# Designing a nanobody against a dinitrogenase cofactor biosynthesis protein

The target is the dinitrogenase iron-molybdenum cofactor biosynthesis protein from Sulfuricurvum.

Target sequence: MHQRIVFPTNEHHGLLSKRDAHFGRANFYTVVKIGADGTIEDVAVVKNEGHKESGCGGAVENICALGADALIVSGIGGSPLKGFAQKGLSVYYDNTSFNVQQSLLAFLDKQLPKMQPEMSCSHH

Starting nanobody, numbered sequentially along its chain: QVQLVESGGGLVQVGGSLRLSCVVSGSVFNWLFIGWYRQAPGKRREMVADINIRGGIKYAGSVKGRFTISRDNAKKTSYLQMNNVKPEDTGVYYCRLVYDEVYWGQGTQVTVSS

This is the structural model for those sequences.
Amino acid sequence: MHQRIVFPTNEHHGLLSKRDAHFGRANFYTVVKIGADGTIEDVAVVKNEGHKESGCGGAVENICALGADALIVSGIGGSPLKGFAQKGLSVYYDNTSFNVQQSLLAFLDKQLPKMQPEMSCSHH
Amino acid sequence: QVQLVESGGGLVQVGGSLRLSCVVSGSVFNWLFIGWYRQAPGKRREMVADINIRGGIKYAGSVKGRFTISRDNAKKTSYLQMNNVKPEDTGVYYCRLVYDEVYWGQGTQVTVSS
């Protein structure tokens, strides 16, 4: 499986970077490319240009423009989560890992829960 | 400044054995992966073997049962033991380290002769 995984980070030190709890306001996005054989092919650090003045959609657009398949967060609001789901980007929760390396290992070990947008109540 | 230096390449007869070493220099601690890739003429570079920080190991199917990867954290060294080599094992073998980023060595030639 070939994947690009995005980690919001405070630093530009690749896998050693401290994770940022605020995905939209993080200084950087650390992008990890996973090859079809499960190996790490590349680690890139992208500076966050900030979100657009038009509201919460700017961070969603900026992260999706990285070509990400997955985003690892310590928290996310319902609106951005729905935005990522509409663009086919999977969001995973990690509130324990200090740096990207720890979080990446947890993700590869399938230990991070996938976040789902709020379900409609149309069943009622 | 992280550097990887491979050694141990050379000529080996079909069915023989060869041991490659990769020494990591620089301020490197608790690297995530260290492994070996190879490239034959006209082919893409392919993973041969990889070992992670927790000791988990992966092998390419074409070398499984013949090659063994190991690491010595105190010496900052990875080894690739190549047994029962085949003509298809001929190529340039690269050491690869995943630490803060991905690093590559310069490569060492392995040539399997009949």
């Amino acid at each position: 499986m070939h994947q690009r995984i995005v980690f919001p980070t405070n630093e530009h030190h690749g896998l050693l970077s401290k994770r940022d709890a605020h995905f939209g306001r993080a200084n950087f996005y650390t992008v990890v490319k996973i090859g079809a054989d499960g190996t790490i092919e590349d680690v890139a650090v992208v500076k966050n240009e900030g979100h657009k003045e038009s509201g919460c959609g700017g961070a969603v657009e900026n992260i999706c423009a990285l070509g990400a398949d997955a985003l690892i967060v310590s928290g996310i609001g319902g609106s951005p989560l729905k935005g990522f789901a509409q663009k086919g980007l999977s969001v995973y929760y990690d509130n324990t890992s200090f740096n990207v390396q720890q979080s990446l290992l947890a993700f590869l070990d399938k230990q991070l829960p996938k976040m789902q947008p709020e379900m409609s109540c149309s069943h009622h | 400044q992280v550097q990887l230096v491979e050694s141990g390449g050379g000529l080996v007869q079909v069915g023989g054995s060869l041991r490659l070493s990769c020494v990591v220099s620089g301020s490197v601690f608790n690297w995530l992966f260290i492994g070996w890739y190879r490239q034959a003429p006209g082919k893409r570079r392919e993973m041969v073997a990889d070992i992670n920080i927790r000791g988990g190991i992966k092998y390419a199917g074409s070398v499984k049962g013949r090659f063994t990867i190991s690491r010595d954290n105190a010496k900052k060294t990875s080894y690739l033991q190549m047994n029962n080599v085949k003509p298809e094992d001929t190529g340039v073998y690269y050491c690869r380290l995943v630490y803060d980023e991905v690093y590559w060595g310069q490569g060492t030639q392995v040539t399997v002769s009949s």

All structures and binding effects here come from computation rather than experiment.

## Around the target's Thr39 and Ile40

The first candidate carries the nanobody mutation D50N and is predicted to bind about as well as the start. Asp50, in CDR2, only grazes target Thr39, whereas Asn50 hydrogen-bonds to it. Its neighbors gain bonds to the target backbone, but the binder's Leu32 and Phe33 lose packing, which may cancel the benefit. The starting design remains the current lead.

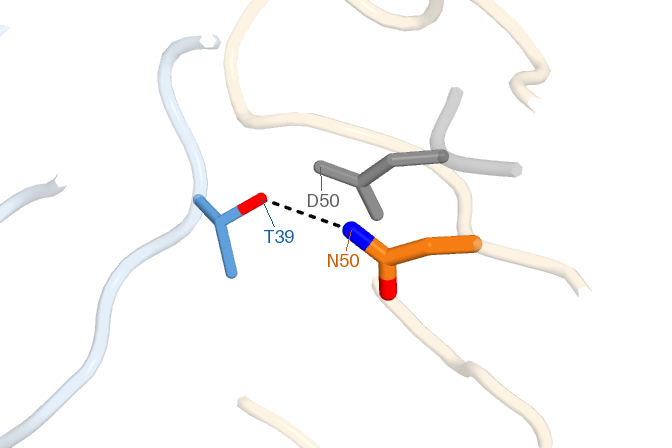
D50N beside target Thr39, with the old side chain in gray, the new one in orange and the target in blue. Only one of the repeated predictions is pictured each time, with dashes for its possible hydrogen bonds; only those that persist from model to model count as bonds in the text.

V102Y is predicted to weaken binding sharply. Val102, in CDR3, rests against target Asp42, and with tyrosine there the nanobody cannot be placed reliably. The ring may be too bulky for this spot.

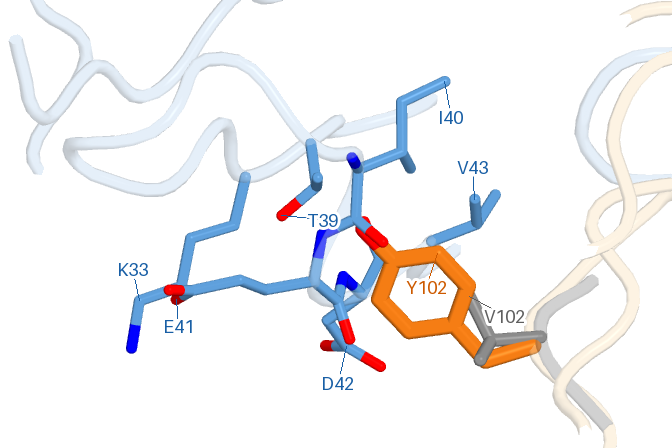
V102Y laid onto the earlier pose, near target Lys33 and Thr39 through Val43.

Together, I53E and R96Y are expected to reduce affinity. Binder residue 53 skims target Leu105 either way, but Tyr96 gives up the hydrogen bond that Arg96 makes to the backbone of target Ile40. That loss is a plausible cause, though the two mutations cannot be separated.

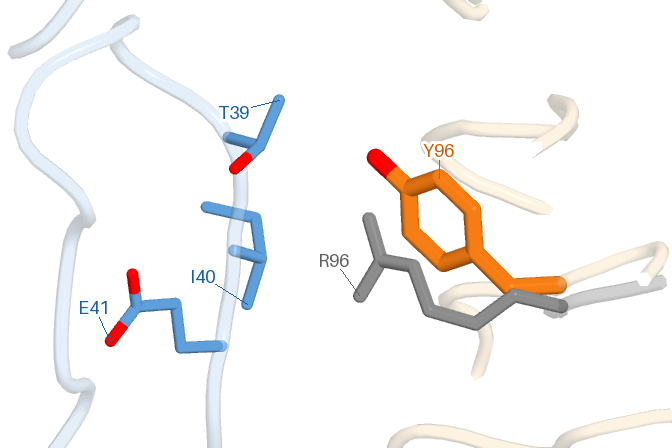
R96Y with target Thr39, Ile40 and Glu41.

## CDR1 and the neighboring loops

F33W is predicted to be tolerated, with no real gain, and is not kept. The binder's Phe33 lies against target Ile40, and the larger tryptophan also reaches target Leu105. Binder Ile53 gains contact with that leucine while Leu32 loses it, so the packing may simply be redistributed.

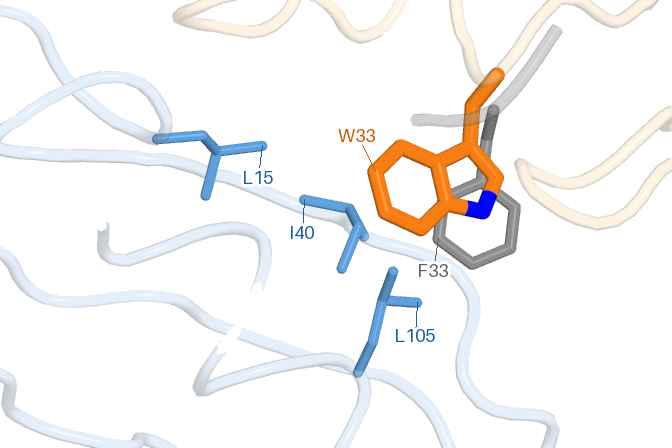
F33W among target Leu15, Ile40 and Leu105.

F29S leaves predicted binding essentially unchanged, and the lead stands. Neither side chain makes a lasting contact with the target in this pose, which probably explains the indifference.

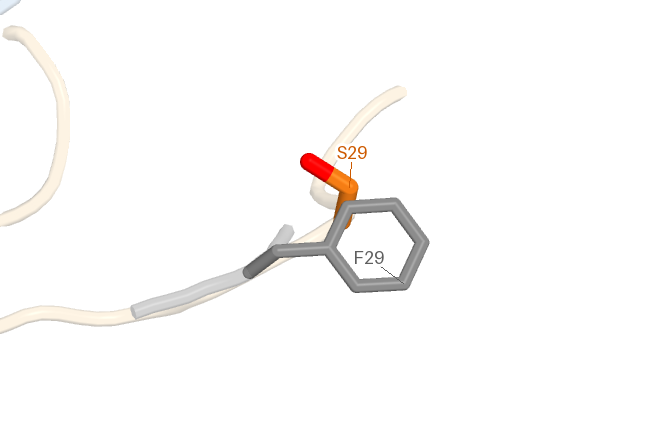
F29S, with no target residue close enough to draw.

The pair L32Q and I53R is predicted to be very damaging. In the lead, Leu32 nestles among target Ile40, Gln101 and Leu105, while the candidate has no dependable binding mode. A polar amide may suit this largely greasy patch poorly, although the new arginine could also be responsible.

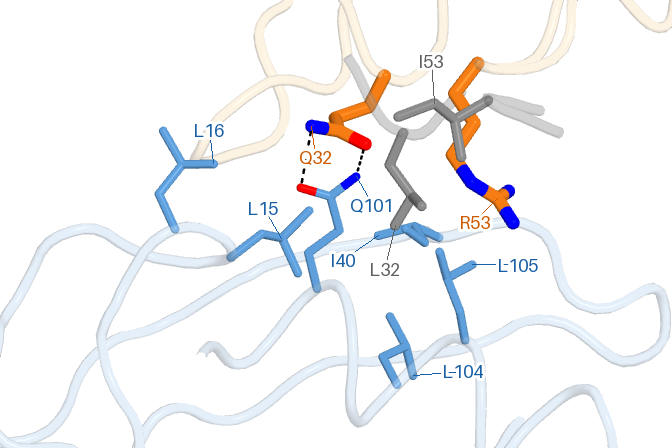
L32Q and I53R near target Ile40, Gln101, Leu104 and Leu105.

A candidate combining F33R, Y99M and V102N is predicted to bind far worse. It replaces the side chains that meet target Ile40, Leu16 and Asp42, respectively. No convincing complex emerges to show which loss matters most.

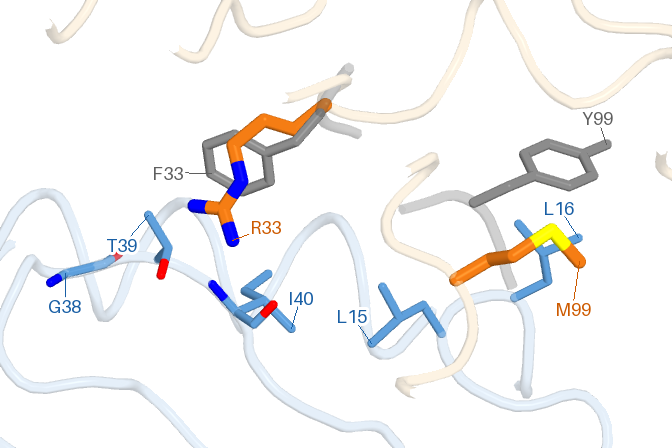
Y99M and F33R laid onto the earlier pose, with target Leu15, Leu16 and Gly38 through Ile40.

W31R with D100M is predicted to diminish binding. Met100 keeps the backbone hydrogen bond to target Leu15 and adds packing against target His13. However, Arg31 loses tryptophan's light touch on target Gln101, and the binder's Leu32 and Phe33 slip off target Leu105 and Ile40. Those losses may outweigh the new contact.

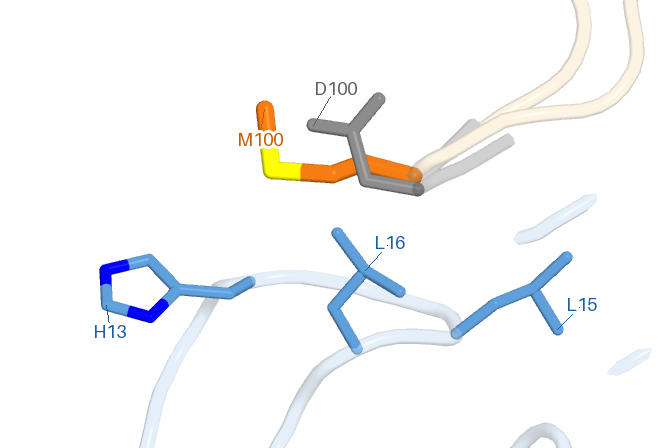
D100M beside target His13, Leu15 and Leu16.

## CDR2 and the hydrophobic patch

G56S is predicted to strengthen binding, and this candidate becomes the current lead. Neither glycine nor serine holds a contact with the target, although binder Phe33 now also reaches target Leu108. Serine might restrain a flexible CDR2, but the contacts offer no direct explanation.

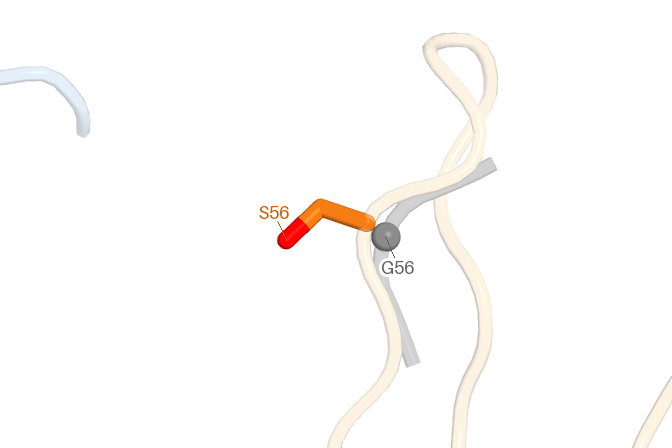
G56S, with no target residue near enough to show.

On this new lead, F33R alone is expected to reduce affinity severely. The phenyl ring sits against target Ile40 and Leu108, and the arginine version finds no reliable placement. In this setting, a charged side chain seems a poor substitute for that hydrophobic packing.

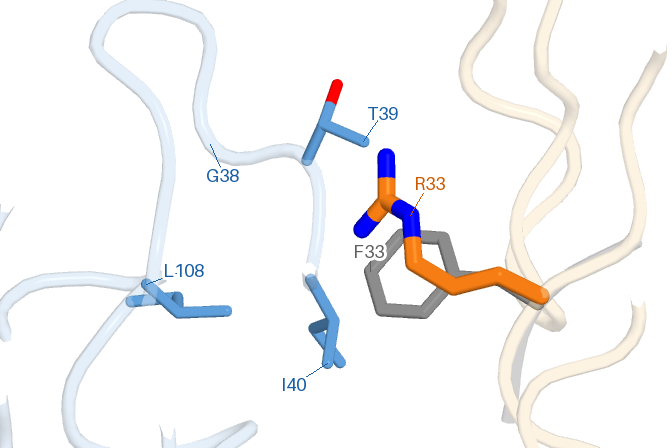
F33R with target Gly38, Thr39, Ile40 and Leu108.

F33S is predicted to weaken binding too, though less drastically. Serine loses the ring's contacts, presumably because it is too short to reach. A new salt bridge from binder Lys58 to target Asp37 and extra packing by binder Ile53 apparently fail to compensate.

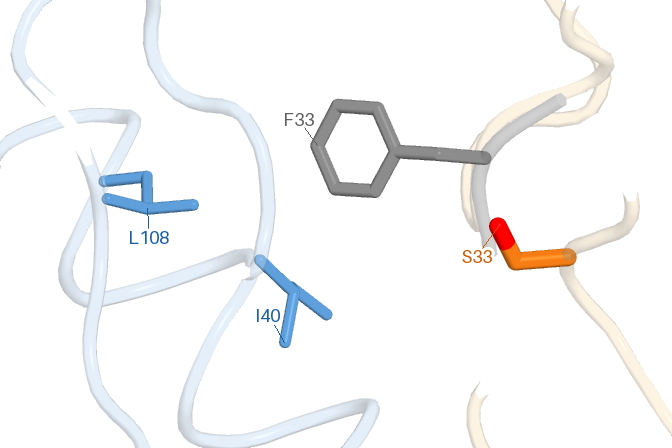
F33S beside target Ile40 and Leu108.

Combining L32I, D50L and K58I is predicted to be highly damaging. In the lead, Leu32 leans on target Gln101 and Leu105, Asp50 brushes target Thr39, and Lys58 hydrogen-bonds to the backbone of target Gly38. The candidate's pose is too uncertain to distinguish altered shape from lost polar groups as the cause.

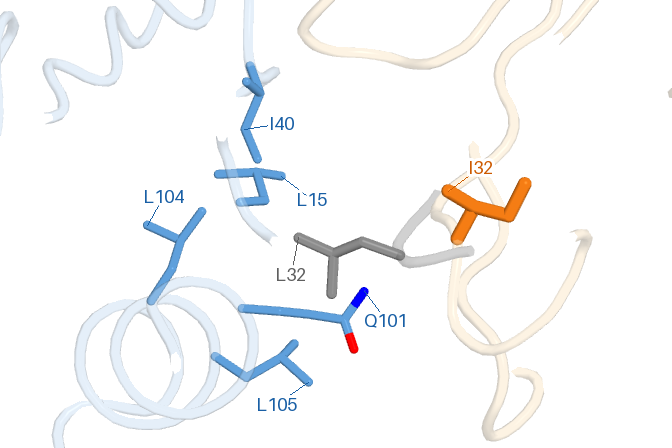
L32I laid onto the earlier pose, near target Ile40, Gln101 and Leu105.

## CDR3 and the target's strand

Y99L together with E101R is predicted to boost binding, and both join the current lead. Tyr99's packing against target Leu16 gives way to glancing contacts from leucine, while binder residue 101 still only skims target Val43.

The whole pose shifts. In CDR1, Phe29, Asn30 and Phe33 gain contacts with target His13, Leu16 and Leu15, respectively, as Asn30 and Leu32 let go of the target helix. The benefit may come from this reseating, and neither mutation can be credited alone.

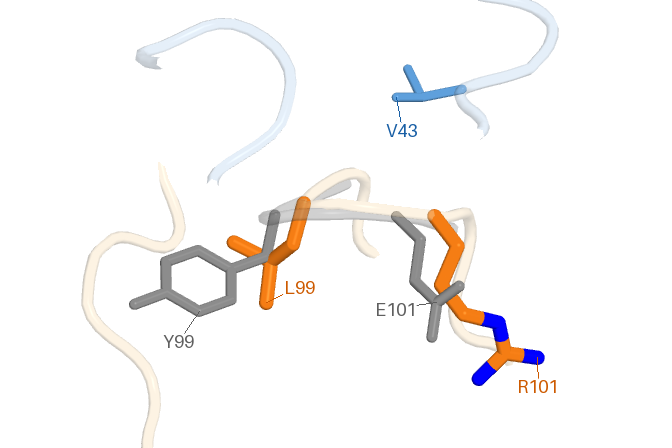
Y99L and E101R near target Val43, with the old binder laid onto the new pose.

With R96H, the nanobody is predicted to bind worse. Arg96 hydrogen-bonds to the backbone of target Ile40 and Glu41, whereas histidine makes no stable contact. It is probably too short to bridge the gap in this pose.

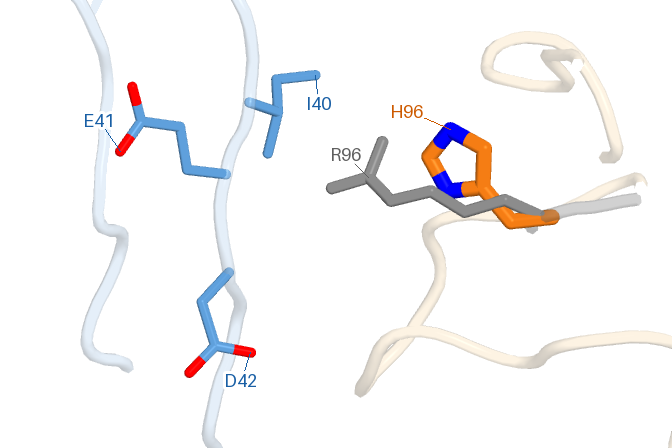
R96H beside target Ile40, Glu41 and Asp42.

The combination of I57K, R96H and R101N is expected to enhance affinity, and all three are carried forward. The pose shifts again, and His96 rests on target Glu41 in place of arginine's backbone bonds. The binder's Asn30 and Leu32 return to target Gln101, while CDR1 gives up the contacts it gained in the previous shift.

Binder residue 57 still makes no steady contact, and residue 101 stays at the fringe of target Val43, so their roles are unexplained. Since R96H alone is unfavorable, its effect appears to depend on its partners.

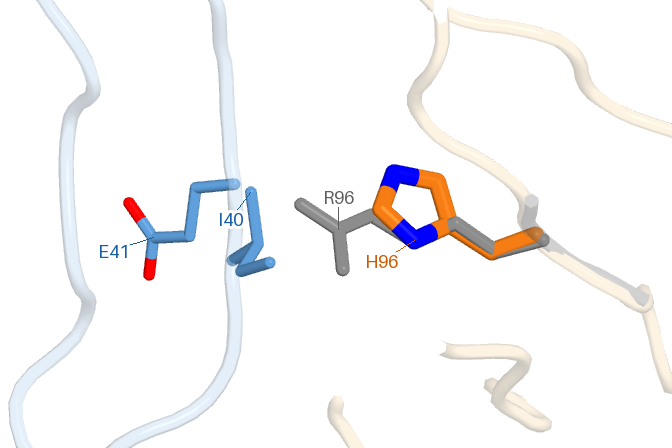
R96H with target Ile40 and Glu41, the old binder laid onto the new pose.

## CDR1 against the target's helix

F29D paired with F33R is predicted to be tolerated, but does not displace the current lead. Asp29 loses the contact that Phe29 now makes with target Leu16. Arg33 gives up target Leu105 and Leu108, yet stays on Ile40 and hydrogen-bonds to the backbone of Gly38. New bonds from the binder's His96 and Asp100 to the target backbone may help balance the losses.

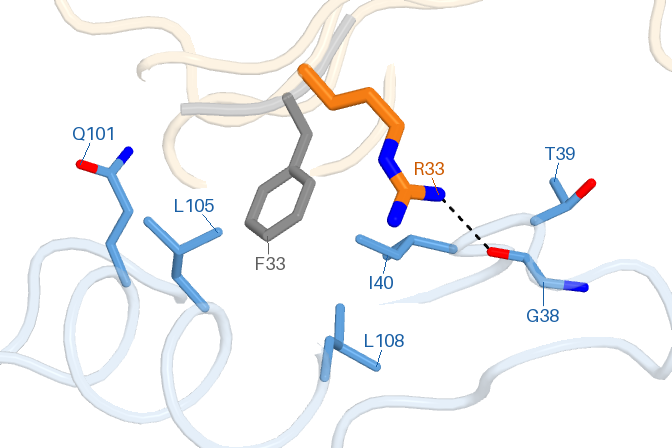
F33R among target Gly38, Ile40, Leu105 and Leu108.

L32P, F33H and V98A together are predicted to diminish binding greatly, and no trustworthy pose remains. Proline constrains the backbone where Leu32 bonds to target Gln101, and histidine makes the neighboring ring more polar. Alanine shortens Val98, which fits against target Leu15, Ile40 and Val43. Any of these could contribute.

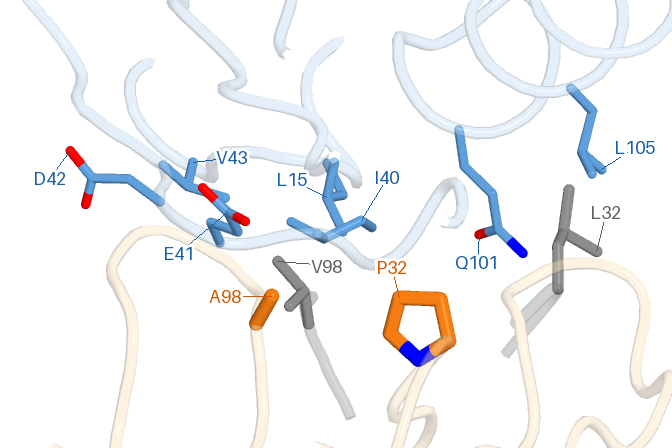
V98A and L32P with target Leu15, Ile40, Val43, Gln101 and Leu105.

F33R by itself is predicted to make the current lead bind far worse. The ring that covers target Ile40, Leu105 and Leu108 is gone, and the model cannot settle on a complex. Arginine's earlier acceptance therefore seems to depend on F29D, for reasons the contacts do not reveal.

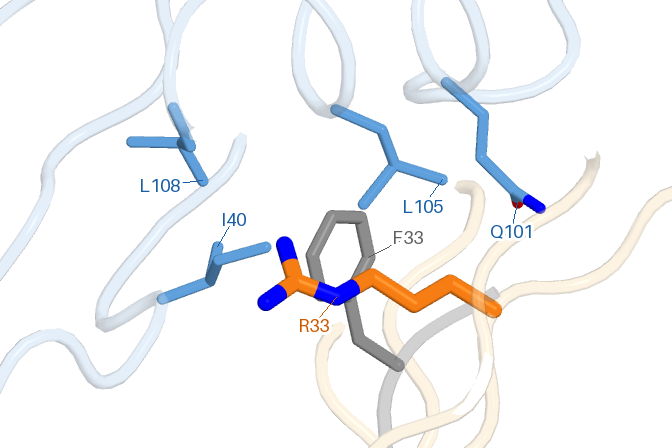
F33R near target Ile40, Gln101, Leu105 and Leu108.

A candidate with L32Y, R54K and D100E is expected to reduce affinity steeply. Tyrosine may crowd Leu32's place against the target helix. Lysine may not reproduce Arg54's salt bridge to target Asp109 and hydrogen bond to Gln111, and glutamate lengthens the side chain touching target His13. Without a reliable pose, these remain possibilities.

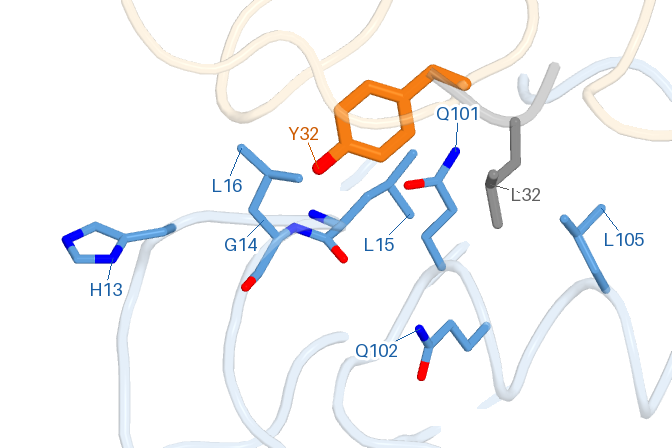
L32Y near target Leu15, Leu16, Gln101, Gln102 and Leu105.

## The interface as a whole

The best design carries G56S, I57K, R96H, Y99L and E101N, the last reached by way of arginine. It is predicted to bind far better than the start, with a confidently modelled interface.

Final sequence: QVQLVESGGGLVQVGGSLRLSCVVSGSVFNWLFIGWYRQAPGKRREMVADINIRGSKKYAGSVKGRFTISRDNAKKTSYLQMNNVKPEDTGVYYCHLVLDNVYWGQGTQVTVSS

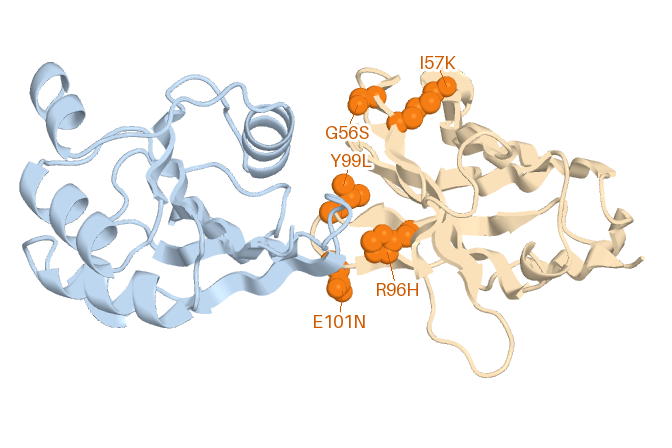
The final complex, with the target in pale blue, the binder in pale orange and side chains that differ from the start as orange spheres.

The predictions favor a hydrophobic center on the binder. Leu32 lies against target Gln101, Gln102 and Leu105, Phe33 covers target Ile40, Leu105 and Leu108, and Val98 meets target Leu15, Ile40 and Val43. The evidence is most direct at position 33, where phenylalanine or tryptophan serves well.

Around that center, the favored design keeps polar anchors. Its Arg54 pairs with target Asp109 and Gln111, the backbones of its Asn30 and Leu32 bond to target Gln101, and the backbone of its Leu99 bonds to that of target Leu15. Serine is preferred over glycine at binder position 56 despite making no steady contact. The other retained mutations are supported only in groups, and His96 is unfavorable when introduced alone.

The predictions argue against serine or a lone arginine substitution at binder position 33, and against a bulky ring in place of Val102. They also suggest leaving Leu32 intact: every candidate that changes it is predicted to bind far worse, although each carries other mutations too.